# A nanobody against a CHY-type domain protein from Gulosibacter

This site interleaves charge and grease: arginines and glutamates sit beside leucines and prolines, around a strand with accessible backbone. A binder has to cover the nonpolar pieces without stranding the polar groups between them. The target is a CHY-type domain-containing protein from Gulosibacter sp. 10. All structures and binding outcomes here are computed, not measured.

Target sequence: MGAMNERARRPPRVLGPTIDDETRCVHYHGPTDVIAIKFKCCDEYYPCHRCHEEAAGHPARQWPEREALEPAVLCGRCRRELPVLEYMAVSACPGCGARFNERCSLHYPLYFAFGPETIGGEGSGKINE

Starting nanobody: QVQLQESGGGLVQAGGSLRLSCAASGSTSSINATGWYRQAPGKEREFVAGITSGGITAYADSVKGRFTISRDNDTVYLQMNSLKPEDTAVYYCAALVWRSRYDYRLHYYWGQGTQVTVSS

Predicted structure:
């Protein structure tokens, strides 16, 4: 019984060298670079893997497939969390419509021990995978 | 608040089928995703399958092609076919929920679990 959860009413903090309020950073700052990733090793959000490498002082750890529902992606515009599973399947934030950078999928192996081949629509499965 | 009730577990011979149900009640429109997890004795709880509110699904490699997750209204199902003894575990339903429209974070709500036992 926490009657009030103060942590839940504040947006998650984002560490590393951000350059604006939508989590763009010195490494990636195009119009669609509006996400941050929670790193399994420290449970902190950074805009990208390079931000973590430069600022965190420890090696990154990937999220394993058994944690595919982990809310480890943050939309920089609306600051709400997304499950990894949902993030991999969408091109825009489900909550606010902000477009995500399509090329982020090239960096999934830096964050996740599983990839888009795990994802399917309801009942479709990746046999067509 | 969200409450989850699992059902459909039981004893089945290898090669058989079971269908688990996870009925959600309470503030169910706030559920972002629902997942099935399982835990065998002496092992860590592991992800089995998940489905988002938008219908995106994922499966653990060990169950792909054998298990299907689906949703009908506030009930999420796990159809389990071609069951093997290594599928024996307590199966848990979990929902990721925004508790209010002002929350930035998702919260887990868990069911109590249902036993699945697959005999050889």
């Amino acid at each position: 019984m926490g009657a009030m959860n103060e942590r839940a009413r504040r947006p998650p903090r984002v560490l590393g060298p951000t350059i604006d309020d939508e989590t763009r950073c010195v490494h990636y700052h195009g119009p669609t670079d509006v996400i941050a990733i929670k790193f399994k090793c420290c449970d902190e959000y950074y805009p990208c893997h390079r931000c973590h490498e430069e600022a965190a002082g420890h090696p990154a750890r990937q999220w394993p497939e058994r944690e595919a529902l982990e809310p480890a992606v943050l939309c920089g515009r609306c600051r709400r969390e997304l499950p990894v599973l949902e993030y991999m399947a969408v091109s825009a934030c489900p909550g606010c419509g902000a477009r995500f950078n399509e090329r982020c999928s090239l960096h999934y192996p830096l964050y996740f021990a599983f990839g888009p081949e795990t994802i399917g629509g309801e009942g479709s499965g990746k046999i067509n995978e | 608040q969200v409450q989850l009730q699992e059902s459909g577990g039981g004893l089945v011979q290898a090669g058989g089928s079971l269908r688990l149900s996870c009925a959600a009640s309470g503030s169910t429109s706030s559920i972002n995703a629902t997942g099935w997890y399982r835990q065998a004795p002496g092992k860590e709880r592991e992800f089995v399958a998940g489905i988002t509110s938008g219908g995106i699904t994922a499966y653990a490699d060990s169950v792909k092609g054998r298990f299907t997750i689906s949703r009908d209204n506030d009930t999420v199902y796990l159809q389990m076919n071609s069951l093997k003894p290594e599928d024996t575990a307590v199966y848990y339903c979990a929902a990721l929920v925004w508790r209010s429209r002002y929350d930035y974070r998702l919260h887990y709500y868990w069911g109590q679990g249902t036993q699945v036992t697959v005999s050889s």

Numbering is sequential along each chain, not by an antibody scheme. Each variant is built on and compared with the incumbent, the best design so far.

## The surface facing target Leu69

The binder with Gly35 to Pro in CDR1 should bind far less avidly than the incumbent, the starting design. Glycine only grazes target Leu69, and the variant has no reliable pose. Proline restricts the backbone and removes an amide hydrogen, so it may disturb the nanobody's own fold.

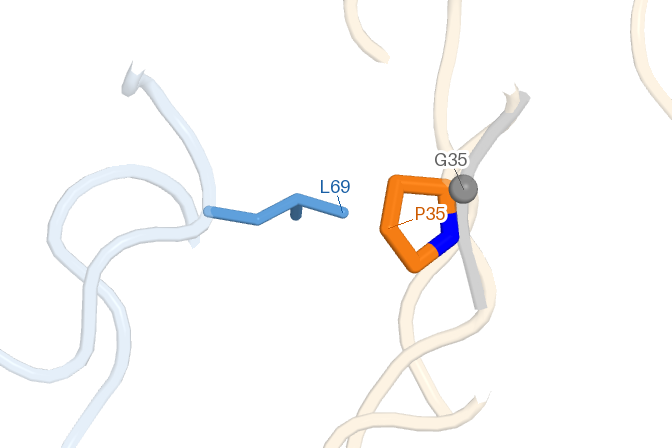
Gly35 to Pro overlaid on the earlier pose by target Leu69, with the old side chain gray, the new orange and target residues blue. These views use one predicted model apiece and draw its polar contacts as dashes; some don't hold up in repeat predictions, and the text doesn't count them.

The variant with Gly50 to Glu in CDR2 is predicted to be strongly affinity-lowering. Glycine lies lightly against target Leu69 and Leu85; with glutamate, no dependable complex emerges. A carboxylate between leucines would plausibly be both crowded and deprived of water.

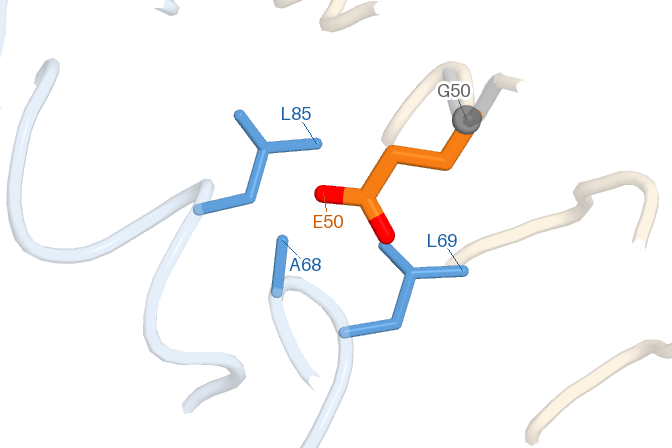
Gly50 to Glu overlaid on the earlier pose, with target Ala68, Leu69 and Leu85.

For Ala33 to Gln in CDR1, the computed binding outcome is a large loss. Alanine just reaches target Leu69 and Pro83, while the variant cannot be placed with confidence. A light contact need not mean spare room for a longer side chain.

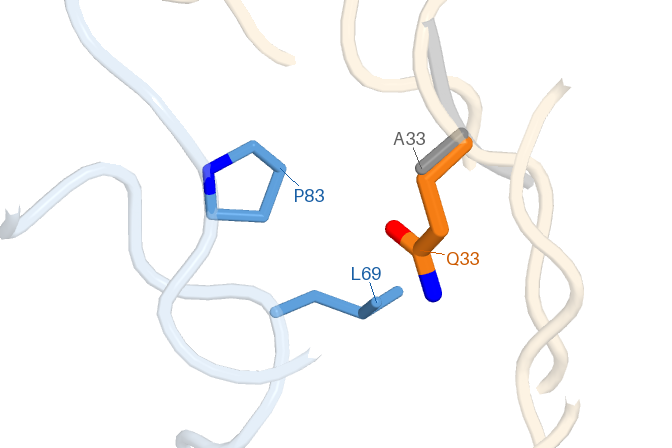
Ala33 to Gln overlaid on the earlier pose, with target Leu69 and Pro83.

## CDR1 and CDR3 around the target strand

Changing Asn32 to Tyr, Leu96 to Tyr and Tyr104 to Thr should weaken binding, and leaves the pose uncertain. In the incumbent, Asn32 hydrogen-bonds to target Glu86, and Leu96 rests on target Leu69, Pro71 and Pro83. Binder Tyr104 lies against the target's Arg9 to Pro11, Arg79 and Arg80, a spread threonine could hardly cover, though any of these changes may be responsible.

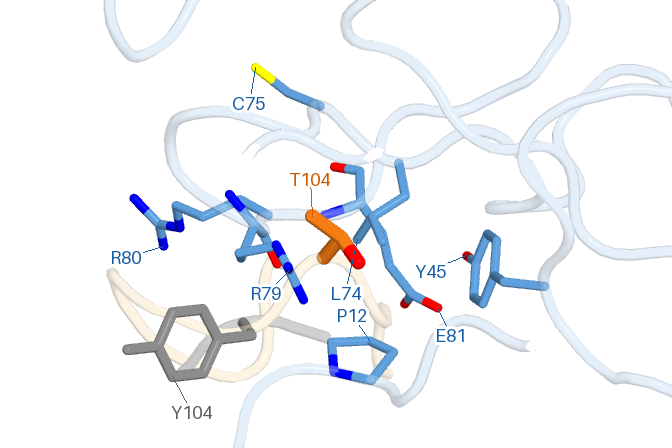
Tyr104 to Thr overlaid on the earlier pose, with target residues including Pro12, Arg79, Arg80 and Glu81.

A variant combining Gly50 to Arg, Tyr102 to Glu, Arg105 to Gly and Leu106 to Met is predicted to lower affinity sharply. No credible pose remains. The incumbent's Arg105 contacts target Arg7, Pro12 and Glu81, its Leu106 covers target Pro71, Leu82 and Pro83, and its Tyr102 contributes little contact. Crowding at binder position 50 is one possible cause among several.

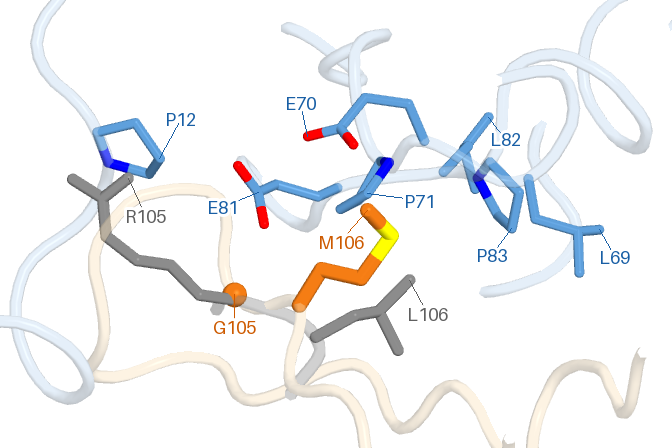
Leu106 to Met and Arg105 to Gly overlaid on the earlier pose, with target Pro12, Pro71 and Glu81 to Pro83.

The modelled result of Ala33 to Tyr, Trp98 to Glu and Arg99 to Thr is a large loss, with no settled pose. Binder Trp98 normally lies against target Arg80, and binder Arg99 against target Asn5. The changes are not separated, but tyrosine would be an even tighter fit than glutamine at binder position 33.

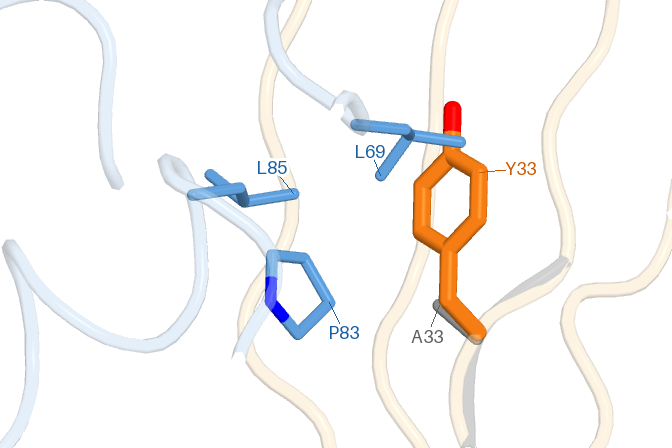
Ala33 to Tyr overlaid on the earlier pose, with target Leu69, Pro83 and Leu85.

## The target loop from Leu69 to Pro71

The binder with Tyr108 to Arg in CDR3 should bind far more avidly, and it becomes the incumbent. Tyrosine only skims target Leu69, Glu70 and Pro71, whereas arginine hydrogen-bonds to the Leu69 backbone. Binder Asp103 also gains a salt bridge with target Arg9. A flexible hydrogen-bond donor may suit this acidic loop better than a large aromatic ring.

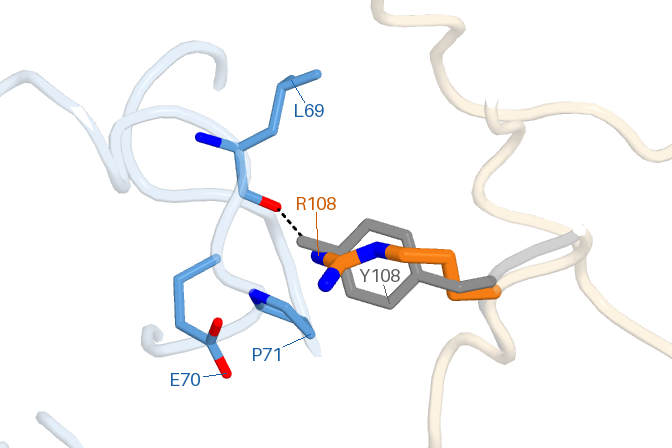
Tyr108 to Arg, with target Leu69, Glu70 and Pro71.

Gly50 to Thr is computed to be strongly affinity-lowering. The glycine's light contact with target Leu69 and Leu85 gives way to an unresolved pose. Threonine is small and uncharged, so lack of space, or a backbone that needs glycine, is a likelier common explanation at this position than charge.

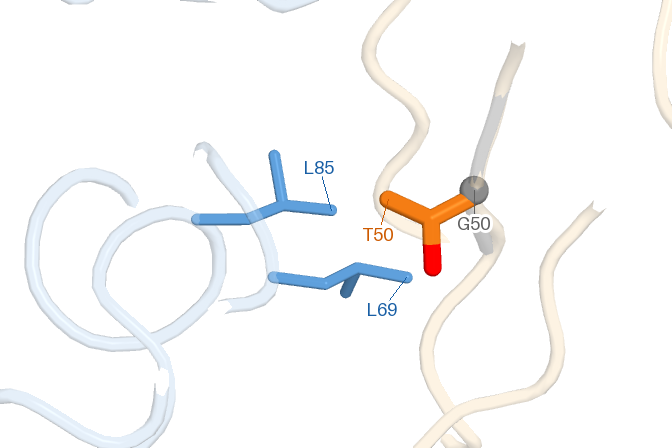
Gly50 to Thr overlaid on the earlier pose, with target Leu69 and Leu85.

## CDR2 and the Leu85 helix

For Ile56 to Ala, Ala58 to Leu and Arg105 to Tyr, the predicted outcome is a gain, and all are carried forward. The pose shifts. Binder Ala56 gives up isoleucine's packing on target Leu85 and Ala89, while binder Leu58 keeps contact with Leu85 and reaches target Glu65, Phe114 and Thr118. Binder Tyr105 trades a salt bridge with target Glu81 for a hydrogen bond to the target's Arg10 backbone. Fuller nonpolar packing may help, though no change is isolated.

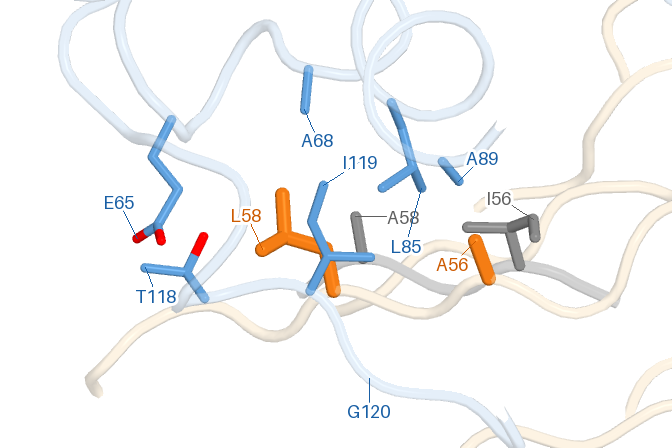
Ala58 to Leu and Ile56 to Ala, with target residues including Glu65, Leu85, Ala89 and Thr118.

The binder with Thr52 to Asp, Ser100 to Ala and Asp103 to Pro should bind much less avidly. It docks differently: binder position 52 leaves target Leu85 and Glu86 for Ala68 and Leu69, binder Ala100 meets target Glu65, and binder Pro103 has no lasting contact. Aspartate may be repelled by target Glu86, or proline may reshape CDR3.

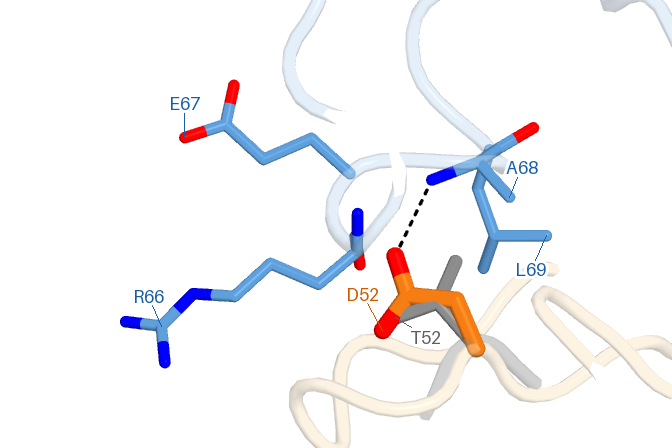
Thr52 to Asp, with the old binder laid onto the new pose beside target Arg66 to Leu69.

Ser53 to Arg is predicted to preserve affinity, and the incumbent stays. Serine brushes target Glu86, and arginine finds no steady partner. An opposite charge nearby does not guarantee a salt bridge.

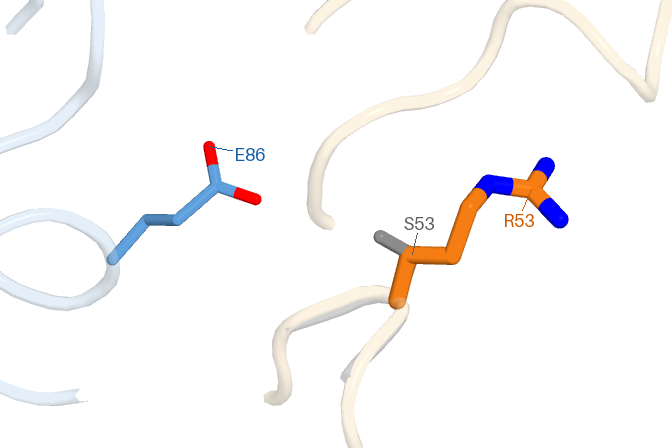
Ser53 to Arg, with target Glu86.

## Around target Arg80 and Glu86

The expected outcome for Asn32 to Glu, Gly55 to Tyr and Trp98 to Asp is a wash, so none is kept. Binder Asp98 forms a salt bridge with target Arg80, but gives up tryptophan's packing and its hydrogen bond to the target's Glu81 backbone. Binder Glu32 replaces a hydrogen bond to target Glu86 with like-charge proximity, and binder Tyr55 only grazes target Gly120 to Glu122. Gains and costs may cancel.

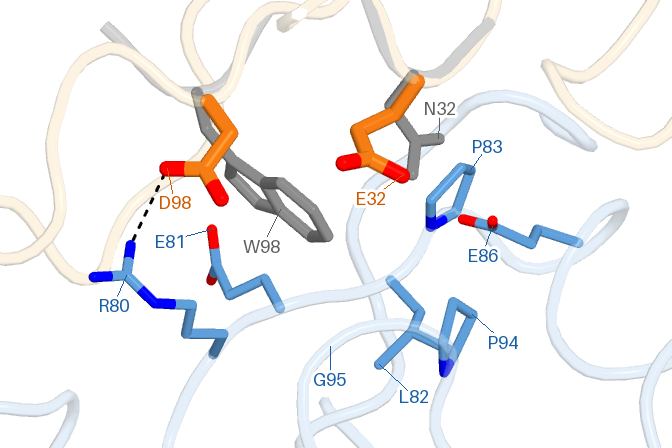
Trp98 to Asp and Asn32 to Glu, with target residues including Arg80, Glu81, Pro83 and Glu86.

With Asn32 to Phe, Leu58 to Asn and Leu106 to Met, the binder should bind far less avidly, and it has no trustworthy pose. Phenylalanine cannot supply the side-chain hydrogen bond to target Glu86, asparagine is polar for the patch at target Leu85 and Phe114, and methionine alters the shape presented to target Pro71 and Pro83. Their shares of the loss are unknown.

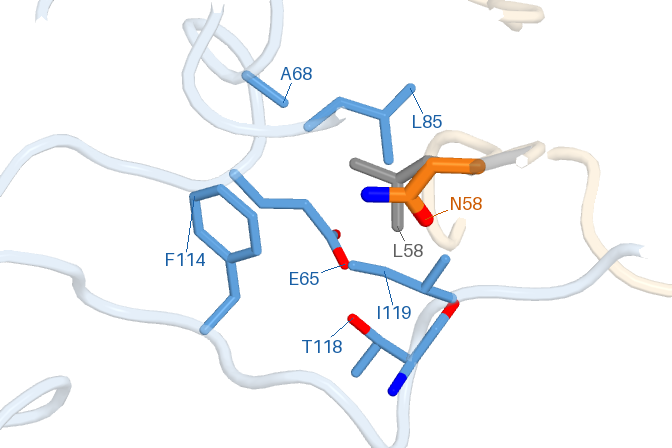
Leu58 to Asn overlaid on the earlier pose, with target residues including Glu65, Leu85, Phe114 and Thr118.

The variant with Ser53 to Arg, Val97 to Ala, Trp98 to Arg and Tyr102 to Gly is predicted to enhance affinity and becomes the incumbent. Binder Arg98 retains packing on target Arg80, despite their like charges, and the hydrogen bond to the target's Glu81 backbone. The other new residues make no steady contact, while binder Asn32 gains packing on target Glu86. These contacts do not clearly explain the gain; CDR3 conformation may contribute.

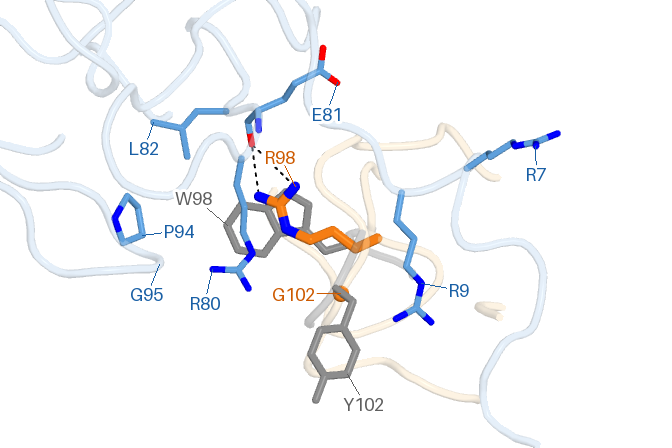
Trp98 to Arg and Tyr102 to Gly, with target residues including Arg9, Arg80, Glu81 and Leu82.

## CDR3 and its flanking contacts

For Arg108 to His, the computed outcome is a wash, and arginine stays. In this incumbent, arginine has exchanged its backbone hydrogen bond for a salt bridge with target Glu70. Histidine scarcely contacts that loop, although binder Leu96 gains packing on target Pro71. The bridge looks dispensable, and the earlier gain here may owe something to removing tyrosine.

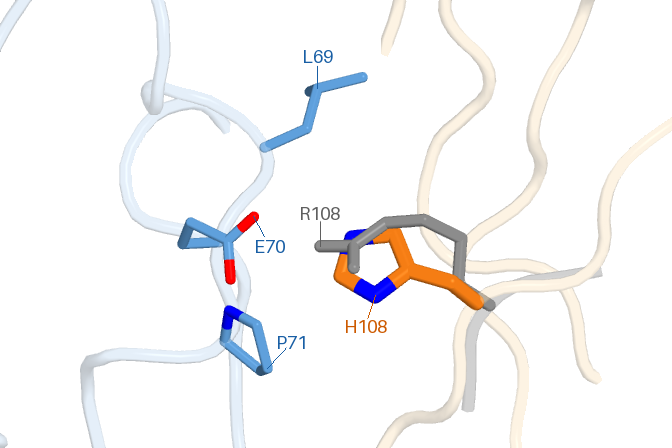
Arg108 to His, with target Leu69, Glu70 and Pro71.

The binder with Arg99 to Met should bind about as avidly as the incumbent, which is retained. Neither side chain holds a steady target contact, which probably explains the indifference.

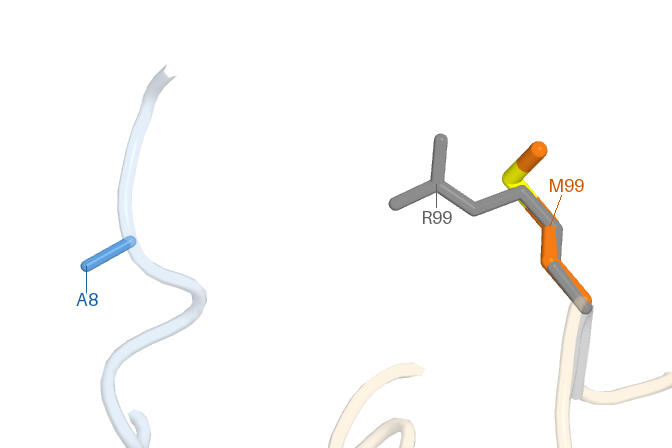
Arg99 to Met, with target Ala8.

Together, Ala56 to His, Tyr104 to Gln and Tyr105 to Trp are predicted to lower affinity. Binder His56 packs against target Ala89, and binder Trp105 keeps the hydrogen bond to the target's Arg10 backbone. Binder Gln104 preserves backbone pairing with target Glu81 and adds a bond to the target's Cys78 backbone, but loses contact with target Arg9, Arg10 and Pro12. Lost aromatic coverage is a plausible, unisolated cause.

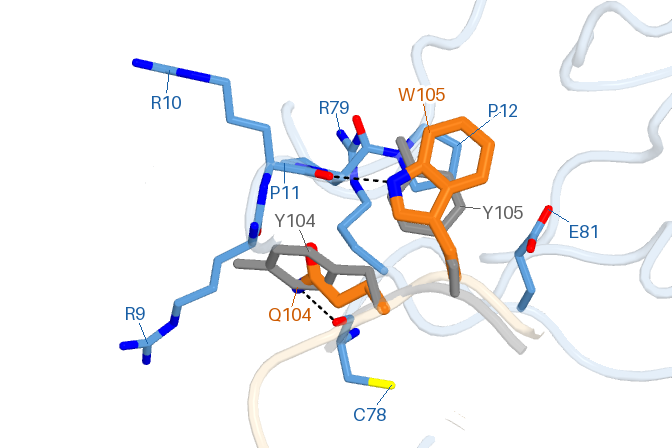
Tyr104 to Gln and Tyr105 to Trp, with target Arg9 to Pro12, Cys78, Arg79 and Glu81.

The modelled outcome for Leu58 to Asn, Leu96 to Ile and Leu106 to Gln is a large loss. Binder Ile96 keeps leucine's partners, but binder Asn58 retains only target Leu85. Binder Gln106 adds a hydrogen bond to the target's Glu81 backbone while losing target Leu82 and Pro83. Binder Asn32 also lets go of target Glu86. The new polar bond apparently cannot repay the lost packing.

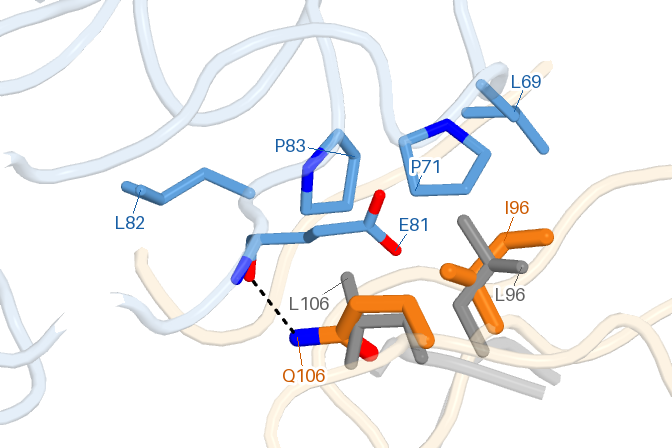
Leu106 to Gln and Leu96 to Ile, with target Leu69, Pro71 and Glu81 to Pro83.

## What this target wants

The best design carries Ser53 to Arg, Ile56 to Ala, Ala58 to Leu, Val97 to Ala, Trp98 to Arg, Tyr102 to Gly, Arg105 to Tyr and Tyr108 to Arg. It is predicted to bind far better than the start, with a confidently modelled interface.

Final nanobody: QVQLQESGGGLVQAGGSLRLSCAASGSTSSINATGWYRQAPGKEREFVAGITRGGATLYADSVKGRFTISRDNDTVYLQMNSLKPEDTAVYYCAALARRSRGDYYLHRYWGQGTQVTVSS

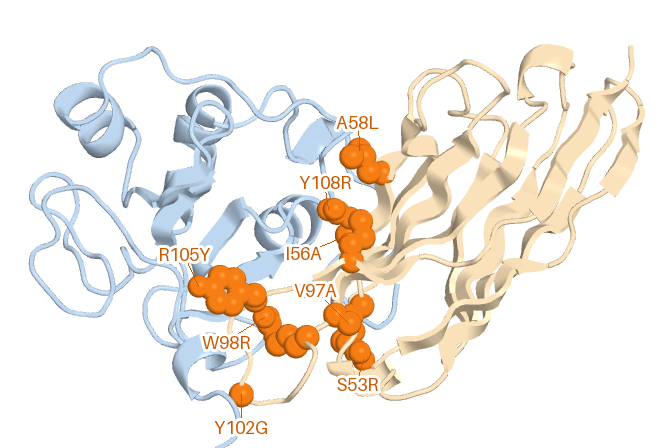
The final complex, with the target pale blue, the binder pale orange and side chains that differ from the start as orange spheres.

The predictions favor a CDR3 that hydrogen-bonds to the target strand at Glu81, with nonpolar packing on either side. That means binder tyrosines at 104 and 105 against target Arg9 to Pro12, and binder leucines at 96 and 106 around target Pro83. Binder Leu58 covers target Leu85 and Phe114, while binder Asn32 and Thr52 offer small, neutral side chains to target Glu86. These preferences come largely from combined changes. At binder position 108, arginine is favored over tyrosine and histidine does about as well; positions 53 and 99 appear tolerant.

The predictions argue against enlarging binder Ala33 or Gly50, putting proline at 35, or making the leucines at 58 and 106 polar. An added salt bridge or hydrogen bond is not favored when it costs close packing.